The target is the HicB-like antitoxin of toxin-antitoxin system domain-containing protein from Campylobacterales, possibly just one domain of it.

Target sequence: MKKNLDYYMNLDYEIIVKKVKPEDGAGWFAYYKDFKGVMGDGESADEALQSAQEAFKAFVTVMLESKESIAEPNEADKSLRINISMPERLVKKIDDFIAPLHLTRSAFLQKVAMKEIGA

Starting minibinder: MKGLSKKDLGLVVLVMKSNPRGFKRFLKENNIDEKDLTIEQAIELIKKIQSDPKYRAPGHDDQAEKDLKKALKILKKALAQ

In silico complex, binder last:
């Protein structure tokens, strides 16, 4: 199966939509939970969602043209916040690795853990 | 936009699509039709997004800052040609 623009646009990525506080400019804000810098806004929740999806379309287009890998969705489930401690050099290596992928630390660690567990 | 590779144009489009209120505000303030946006105008827009919170998305993060810097560099290079 070739993984083209339509493939990624139809994957079940988690998109967060939030109402923006008046002191922060009001309106609505949306972003892709697993990615950094892929976001949108609008005067309604629906408009913000559509805006974020247009940004994602542009993101996927750039990544495909660059022949860069695009992380697929992590399993949707309730989030549990945890506190961890890691060597600073390792955190930096992780951040350097995920930056060009626009991937969050959380999304990256989830994928690595799932791969190691065999899921 | 003329003189940009597909990859470079895609990054510029990503930056603009991620800051839609800023983009719409800029077009309205300068009476620009979106399809007629020039490289010089795109540079001005990106500088506005970098300097004025009214032009950027509420969730502006460090990756957005990096993407803005890359897009600005791309556009300045294209203008110099």
């Amino acid at each position: 199966m070739k993984k083209n623009l339509d493939y990624y646009m139809n994957l079940d990525y988690e998109i967060i939509v939030k109402k923006v506080k008046p002191e922060d400019g009001a309106g609505w804000f949306a972003y892709y939970k697993d990615f950094k810098g892929v976001m949108g806004d609008g005067e309604s929740a629906d408009e913000a969602l559509q805006s974020a999806q247009e940004a994602f379309k542009a993101f996927v287009t750039v990544m495909l043209e660059s022949k860069e890998s695009i992380a697929e969705p992590n399993e949707a489930d309730k989030s549990l916040r945890i506190n961890i401690s890691m060597p600073e050099r390792l955190v930096k290596k992780i951040d350097d690795f995920i930056a060009p992928l626009h991937l969050t630390r959380s999304a990256f660690l989830q994928k690595v853990a799932m791969k190691e567990i065999g899921a | 936009m003329k003189g940009l590779s597909k990859k470079d144009l895609g990054l510029v489009v990503l930056v603009m699509k991620s800051n839609p209120r800023g983009f719409k505000r800029f077009l309205k303030e300068n009476n620009i039709d979106e399809k007629d946006l020039t490289i010089e105008q795109a540079i001005e827009l990106i500088k506005k997004i970098q300097s004025d919170p009214k032009y950027r998305a509420p969730g502006h993060d460090d990756q957005a800052e990096k993407d803005l810097k890359k897009a600005l560099k791309i556009l300045k290079k294209a203008l110099a040609q």

The structures and binding effects below may be plausible, but all are computed rather than measured.

For K24R with D62T, the model expects binding to fall. The binder's Lys24 and Asp62 form salt bridges with target Glu47 and Lys36, respectively. Arginine keeps the charge while threonine drops it, but the mutant has no reliable pose to show which matters.

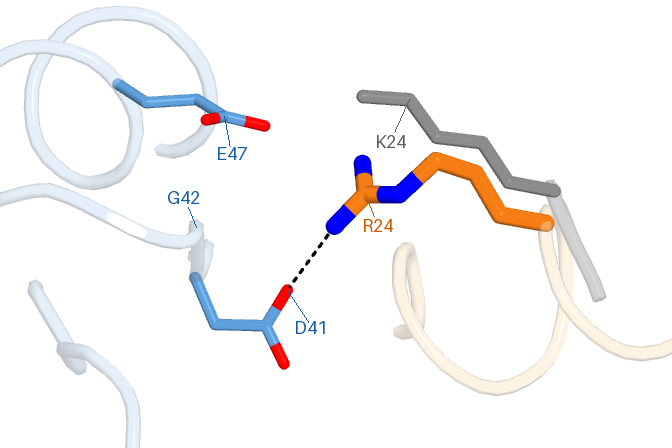
K24R near target Asp41, Gly42 and Glu47, with the old side chain gray, the new one orange and target residues blue. Dashes in these pictures mark polar contacts in a single prediction; the text follows the consensus of the predictions, so the two can differ.

Introducing S18R and D61E lowers predicted affinity. Binder Ser18, in helix 1, and Asp61, in a loop, both hydrogen-bond to the backbone of target Gly37. Longer side chains may not fit there, though the mutant cannot be placed with confidence.

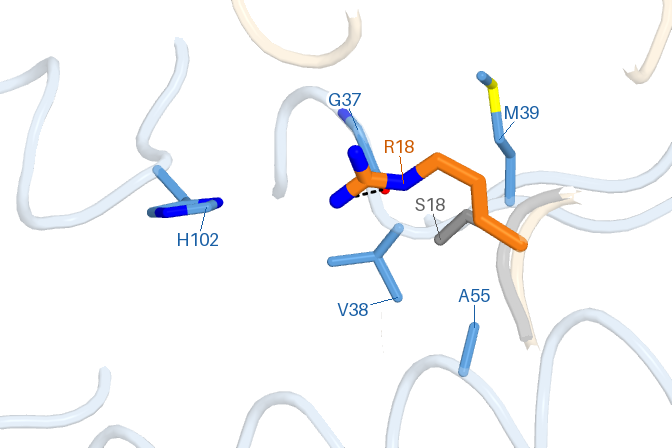
S18R beside target Gly37, Val38 and Met39.

L11Q with D61N seems to help predicted binding. Binder position 11 only grazes target Val62 either way, while Asn61 trades the Gly37 hydrogen bond for packing on target Lys36. Binder Lys6 gains a salt bridge to target Glu65, and Lys17 a backbone hydrogen bond to target Ser51, although Leu14 leaves target Phe59. Neither substitution can be credited alone, and both enter the running best.

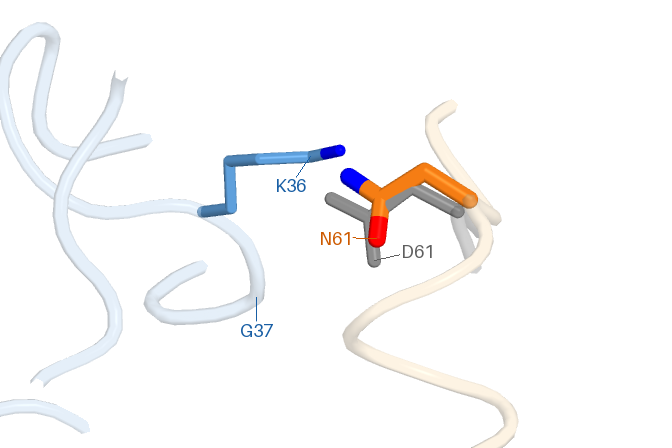
D61N beside target Lys36 and Gly37.

With R21H and Q63E, binding is expected to fall sharply. Arg21, in binder helix 2, forms salt bridges with target Asp41 and Glu43 and hydrogen-bonds to the Ala26 backbone. Gln63, in helix 4, hydrogen-bonds to target His102. No dependable pose emerges, but histidine lacks arginine's reach and steady charge.

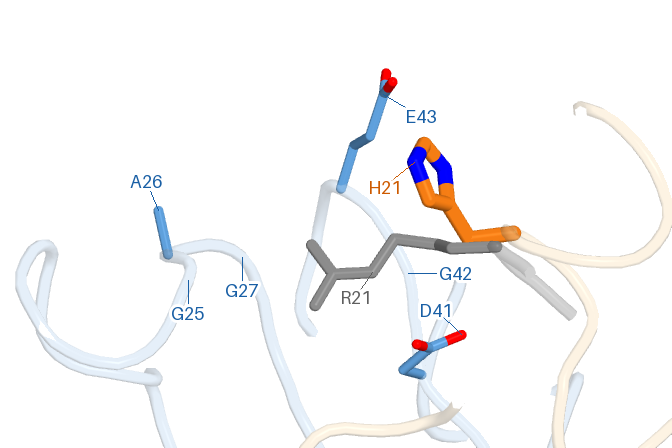
R21H among target Ala26, Asp41 and Glu43.

Putting P20Q and R21P into the binder greatly lowers predicted affinity and leaves its placement uncertain. The original Pro20 rests on target Gly40 and Asp41. Proline at 21 has neither a charge nor a backbone NH, so it probably cannot reproduce arginine's bonds to Asp41.

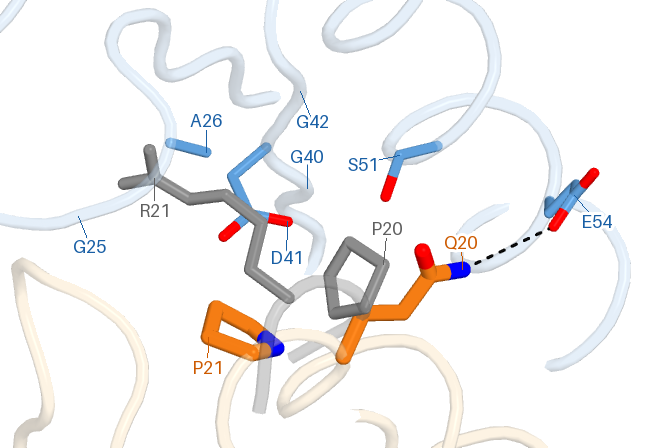
R21P and P20Q near target Gly40, Asp41 and Ser51.

L14M with Q63S appears very damaging to modelled binding. Binder Leu14 packs against target Ala55, and Gln63 against Lys36 and His102. Serine may be too short and methionine a poorer fit, but there is no trustworthy pose to check.

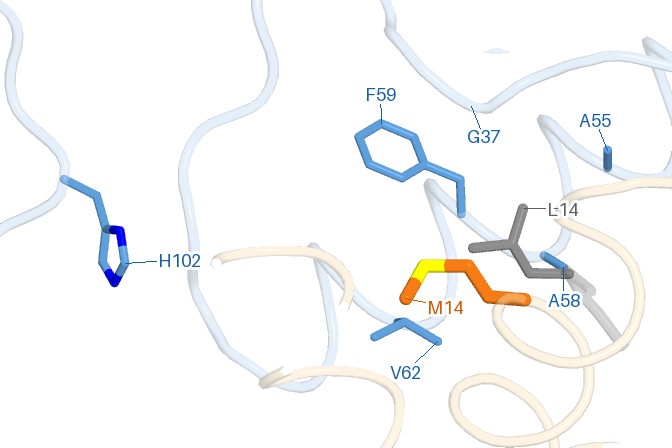
L14M near target Ala55, Ala58 and Phe59.

For L14M with R21F, the model expects a steep drop, again without a settled pose. Phenylalanine cannot replace binder Arg21's salt bridges, which could explain the loss whatever methionine does.

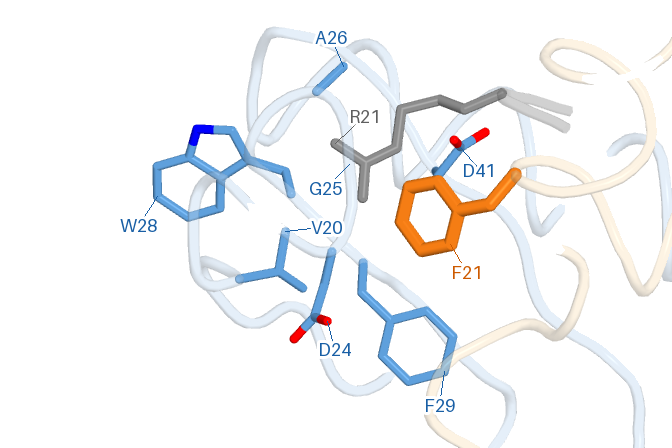
R21F near target Gly25, Ala26 and Asp41.

Introducing L14F and R21N cuts predicted affinity heavily. The pose is unresolved, but a ring could crowd the leucine's spot on target Ala55, and asparagine leaves the target's acidic patch without its positive partner.

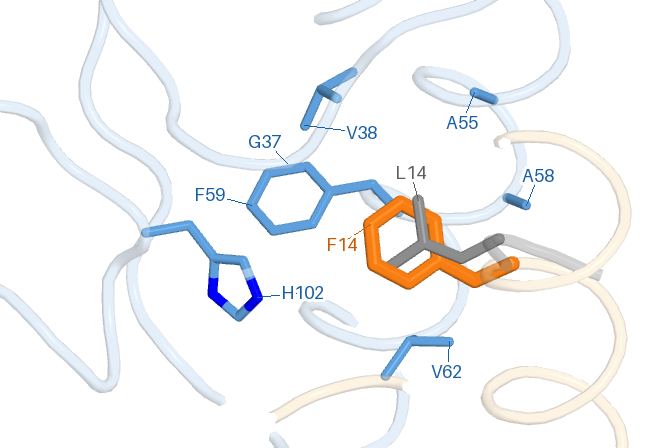
L14F near target Ala55, Phe59 and Val62.

L14A with A57H seems to hurt predicted binding badly, and no convincing pose remains. Alanine shortens the side chain that meets target Ala55, while histidine adds bulk where the binder's loop residue Ala57 lies against target Met39. Either could be responsible.

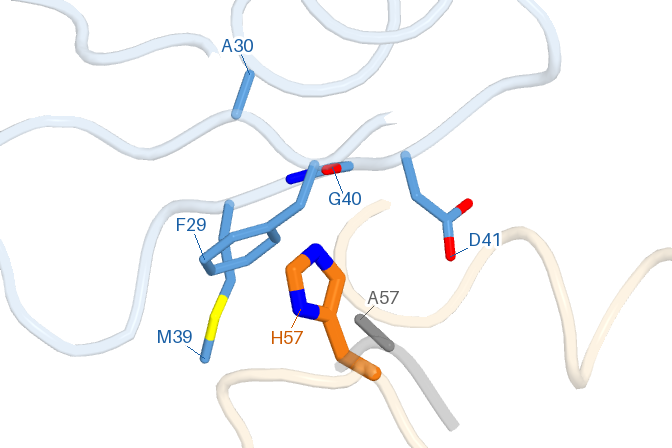
A57H near target Phe29, Met39 and Asp41.

For S18V with R21N, binding is expected to fall. Binder Val18 still packs on target Met39 but loses serine's hydrogen bonds to the Gly37 and Met39 backbones. Asn21 hydrogen-bonds to target Asp41, but the salt bridges are gone. Since R21N fares worse alongside L14F, Phe14 may have added to that earlier loss.

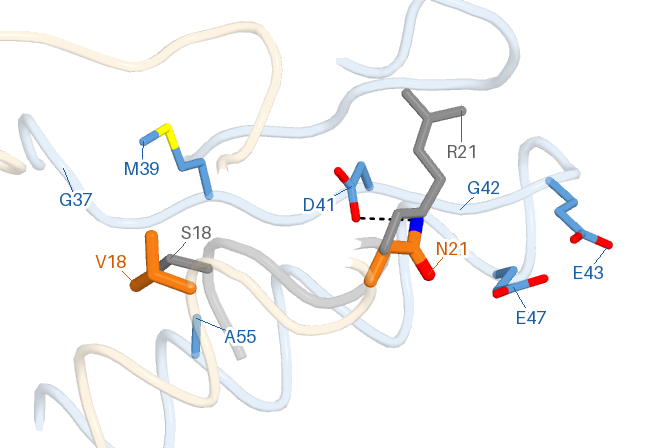
R21N and S18V near target Gly37, Met39, Asp41 and Glu43.

Introducing G10A and N19H raises predicted affinity substantially. Binder Gly10 hardly reaches target Ala58 and Val62, whereas Ala10 packs on Thr61 and may also steady helix 1. In the following loop, Asn19 has no lasting contact and His19 only brushes target Met39. Binder Arg21 loses some packing and its Glu43 salt bridge, so the contacts explain the gain only partly. Both substitutions are kept.

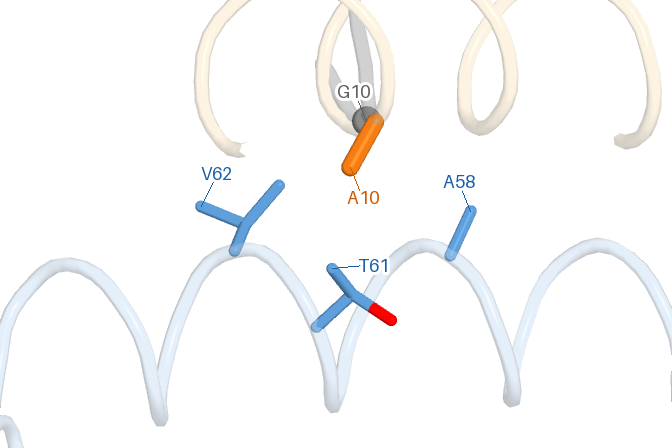
G10A facing target Ala58, Thr61 and Val62.

S18D with K24G looks very harmful to modelled binding, and the pose becomes unreliable. Aspartate puts a charge where the binder's serine meets target Gly37 and Met39. Glycine removes the salt bridge to target Glu47 and may loosen helix 2.

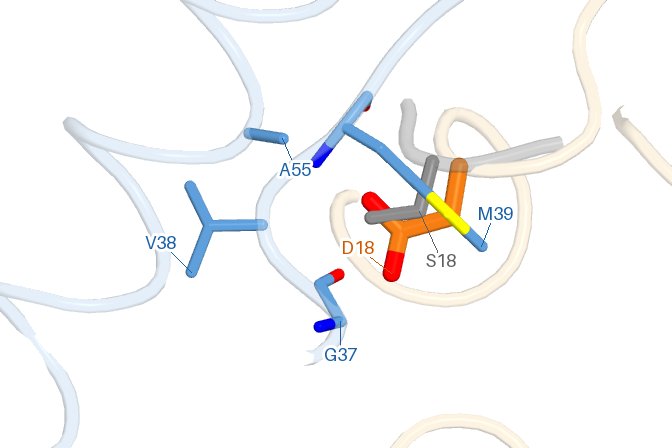
S18D, laid onto the earlier design's pose, beside target Gly37, Val38 and Met39.

For A10M with Q11M, the model expects binding to fall a long way. Binder Met10 packs on target Ala58 as well as Thr61, and Met11 still only skims Val62. Binder Gln63 loses its hydrogen bond to target His102. Extra bulk may shift the fit, but the contacts hardly account for so large a loss.

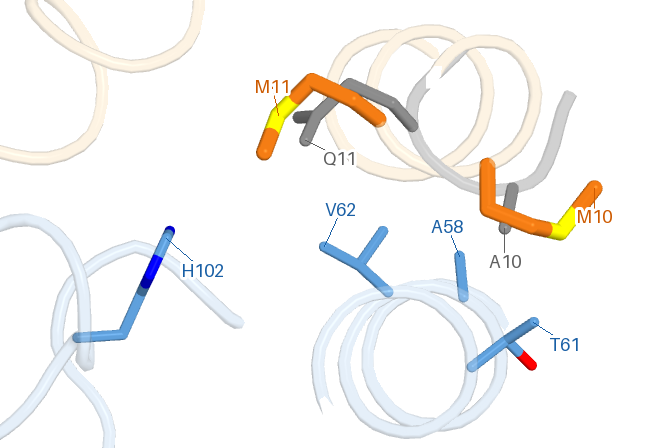
A10M and Q11M against target Ala58, Thr61 and Val62.

Introducing K7I and R21K lowers predicted affinity. Binder Ile7 packs on target Val62, Glu65 and Ser66 just as lysine does. Lys21 keeps the backbone hydrogen bond to target Asp41 but loses the salt bridge and the bond to Ala26. That suggests arginine's guanidinium geometry matters beyond its charge, though the lost charge at 7 could contribute.

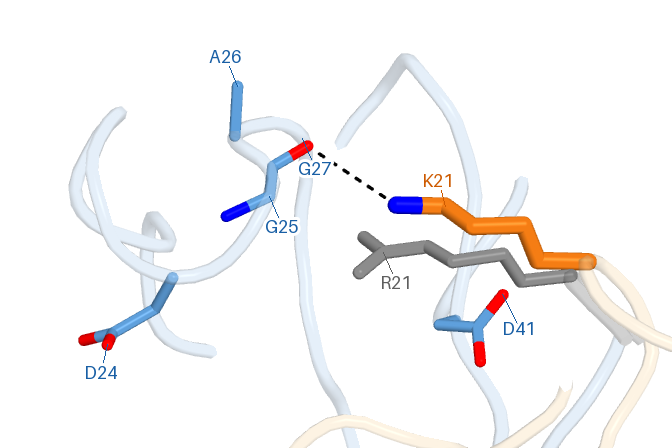
R21K near target Gly25, Ala26 and Asp41.

P20G seems to help predicted binding greatly. At the start of binder helix 2, proline packs on target Gly40, Asp41 and Ser51. Glycine gives that up for a backbone hydrogen bond to Asp41, plausibly through the NH that proline lacks. Neighboring Arg21 now packs on target Asp41, Gly42 and Glu43, as if the helix sits closer. This lone substitution earns the credit and joins the running best.

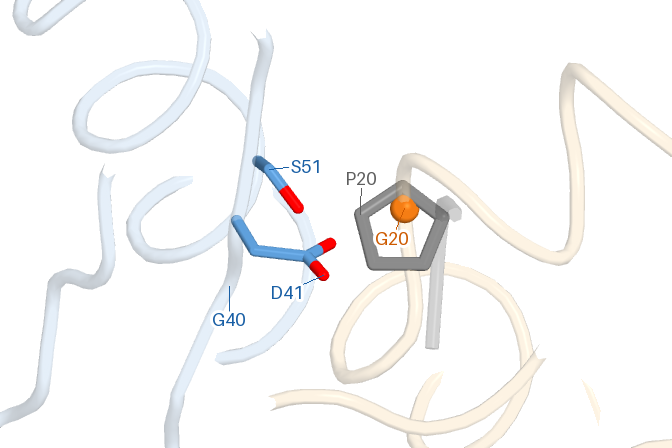
P20G beside target Gly40, Asp41 and Ser51.

For V13A with G59Y, the model expects binding to hold about level. In the binder's loop, Gly59 scarcely meets the target, while Tyr59 packs on target Lys18, Val20 and Phe29 and hydrogen-bonds to Asp24. Binder Ala13, however, loses most of valine's contact with target Ala58. The effects may cancel, and neither substitution is kept.

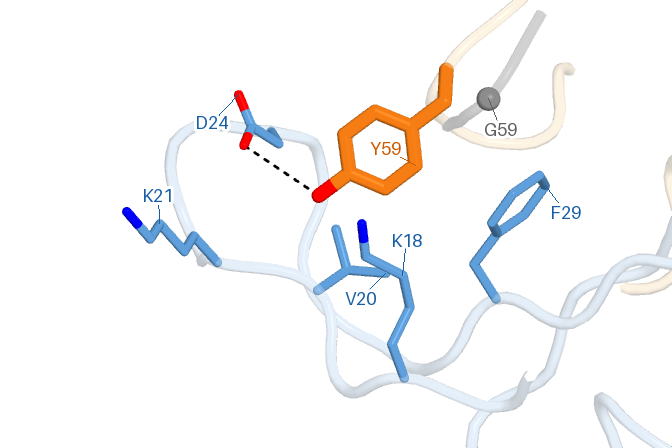
G59Y among target Lys18, Val20, Asp24 and Phe29.

Introducing R21F and Q63L sharply lowers predicted affinity. Binder Phe21 packs along target Asp41 to Glu43, but without arginine's salt bridges or its hydrogen bonds to Gly25 and Ala26. Leu63 keeps glutamine's packing and adds target Ala99, while binder Lys6 loses its salt bridge to target Glu65. Packing apparently cannot replace these polar interactions.

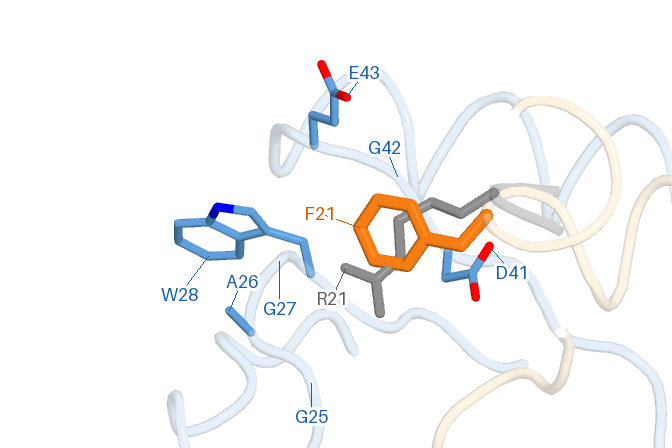
R21F against target Gly27, Asp41, Gly42 and Glu43.

L14A with K17Q seems to hurt predicted binding. Binder Ala14 only grazes target Ala55 and Phe59, where leucine packs properly. Gln17 keeps lysine's packing but loses the salt bridge to target Glu54. Both losses could contribute.

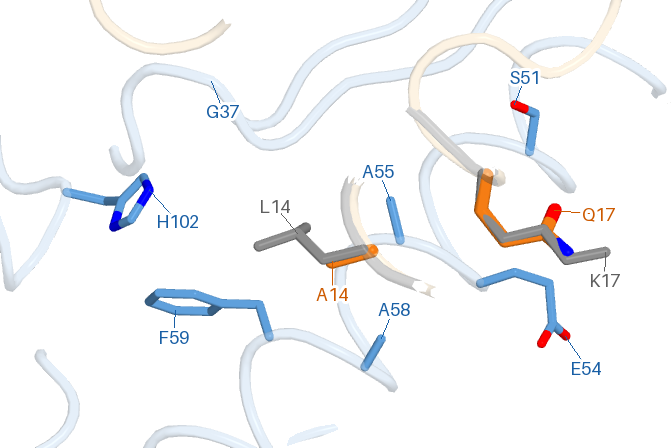
K17Q and L14A near target Glu54, Ala55 and Phe59.

The best design overall carries G10A, L11Q, N19H, P20G and D61N. It is predicted to bind far better than the start, with a confidently modelled interface.

Final sequence: MKGLSKKDLAQVVLVMKSHGRGFKRFLKENNIDEKDLTIEQAIELIKKIQSDPKYRAPGHNDQAEKDLKKALKILKKALAQ

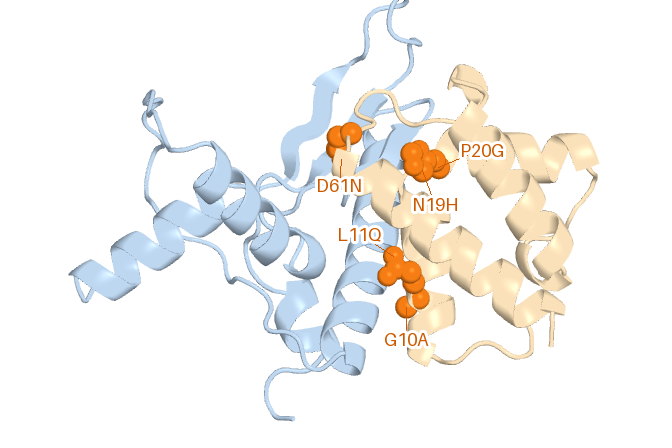
The final complex, with the target pale blue, the binder pale orange and side chains that differ from the start as orange spheres.

The predictions favor a binder that sits close to the target's Met39 to Asp41 strand, with glycine at 20 to allow a backbone hydrogen bond, a small hydroxyl at Ser18, and arginine at 21 for target Asp41, Glu43 and the Ala26 backbone. Along the target helix, they favor a small Ala10, aliphatic Val13 and Leu14, and lysines at binder positions 6, 17 and 24 to meet target Glu65, Glu54 and Glu47. The binder's Ala57 and Pro58 cover target Met39 and Phe29, while neutral Asn61 and Gln63 lie against target Lys36, and Gln63 and Asp67 meet His102.

The modelled results argue against proline at binder position 20, added bulk at 10 or 18, and replacing Arg21 or Leu14. Only Gly20 is tested alone, so the other preferences are inferences from paired substitutions and contacts.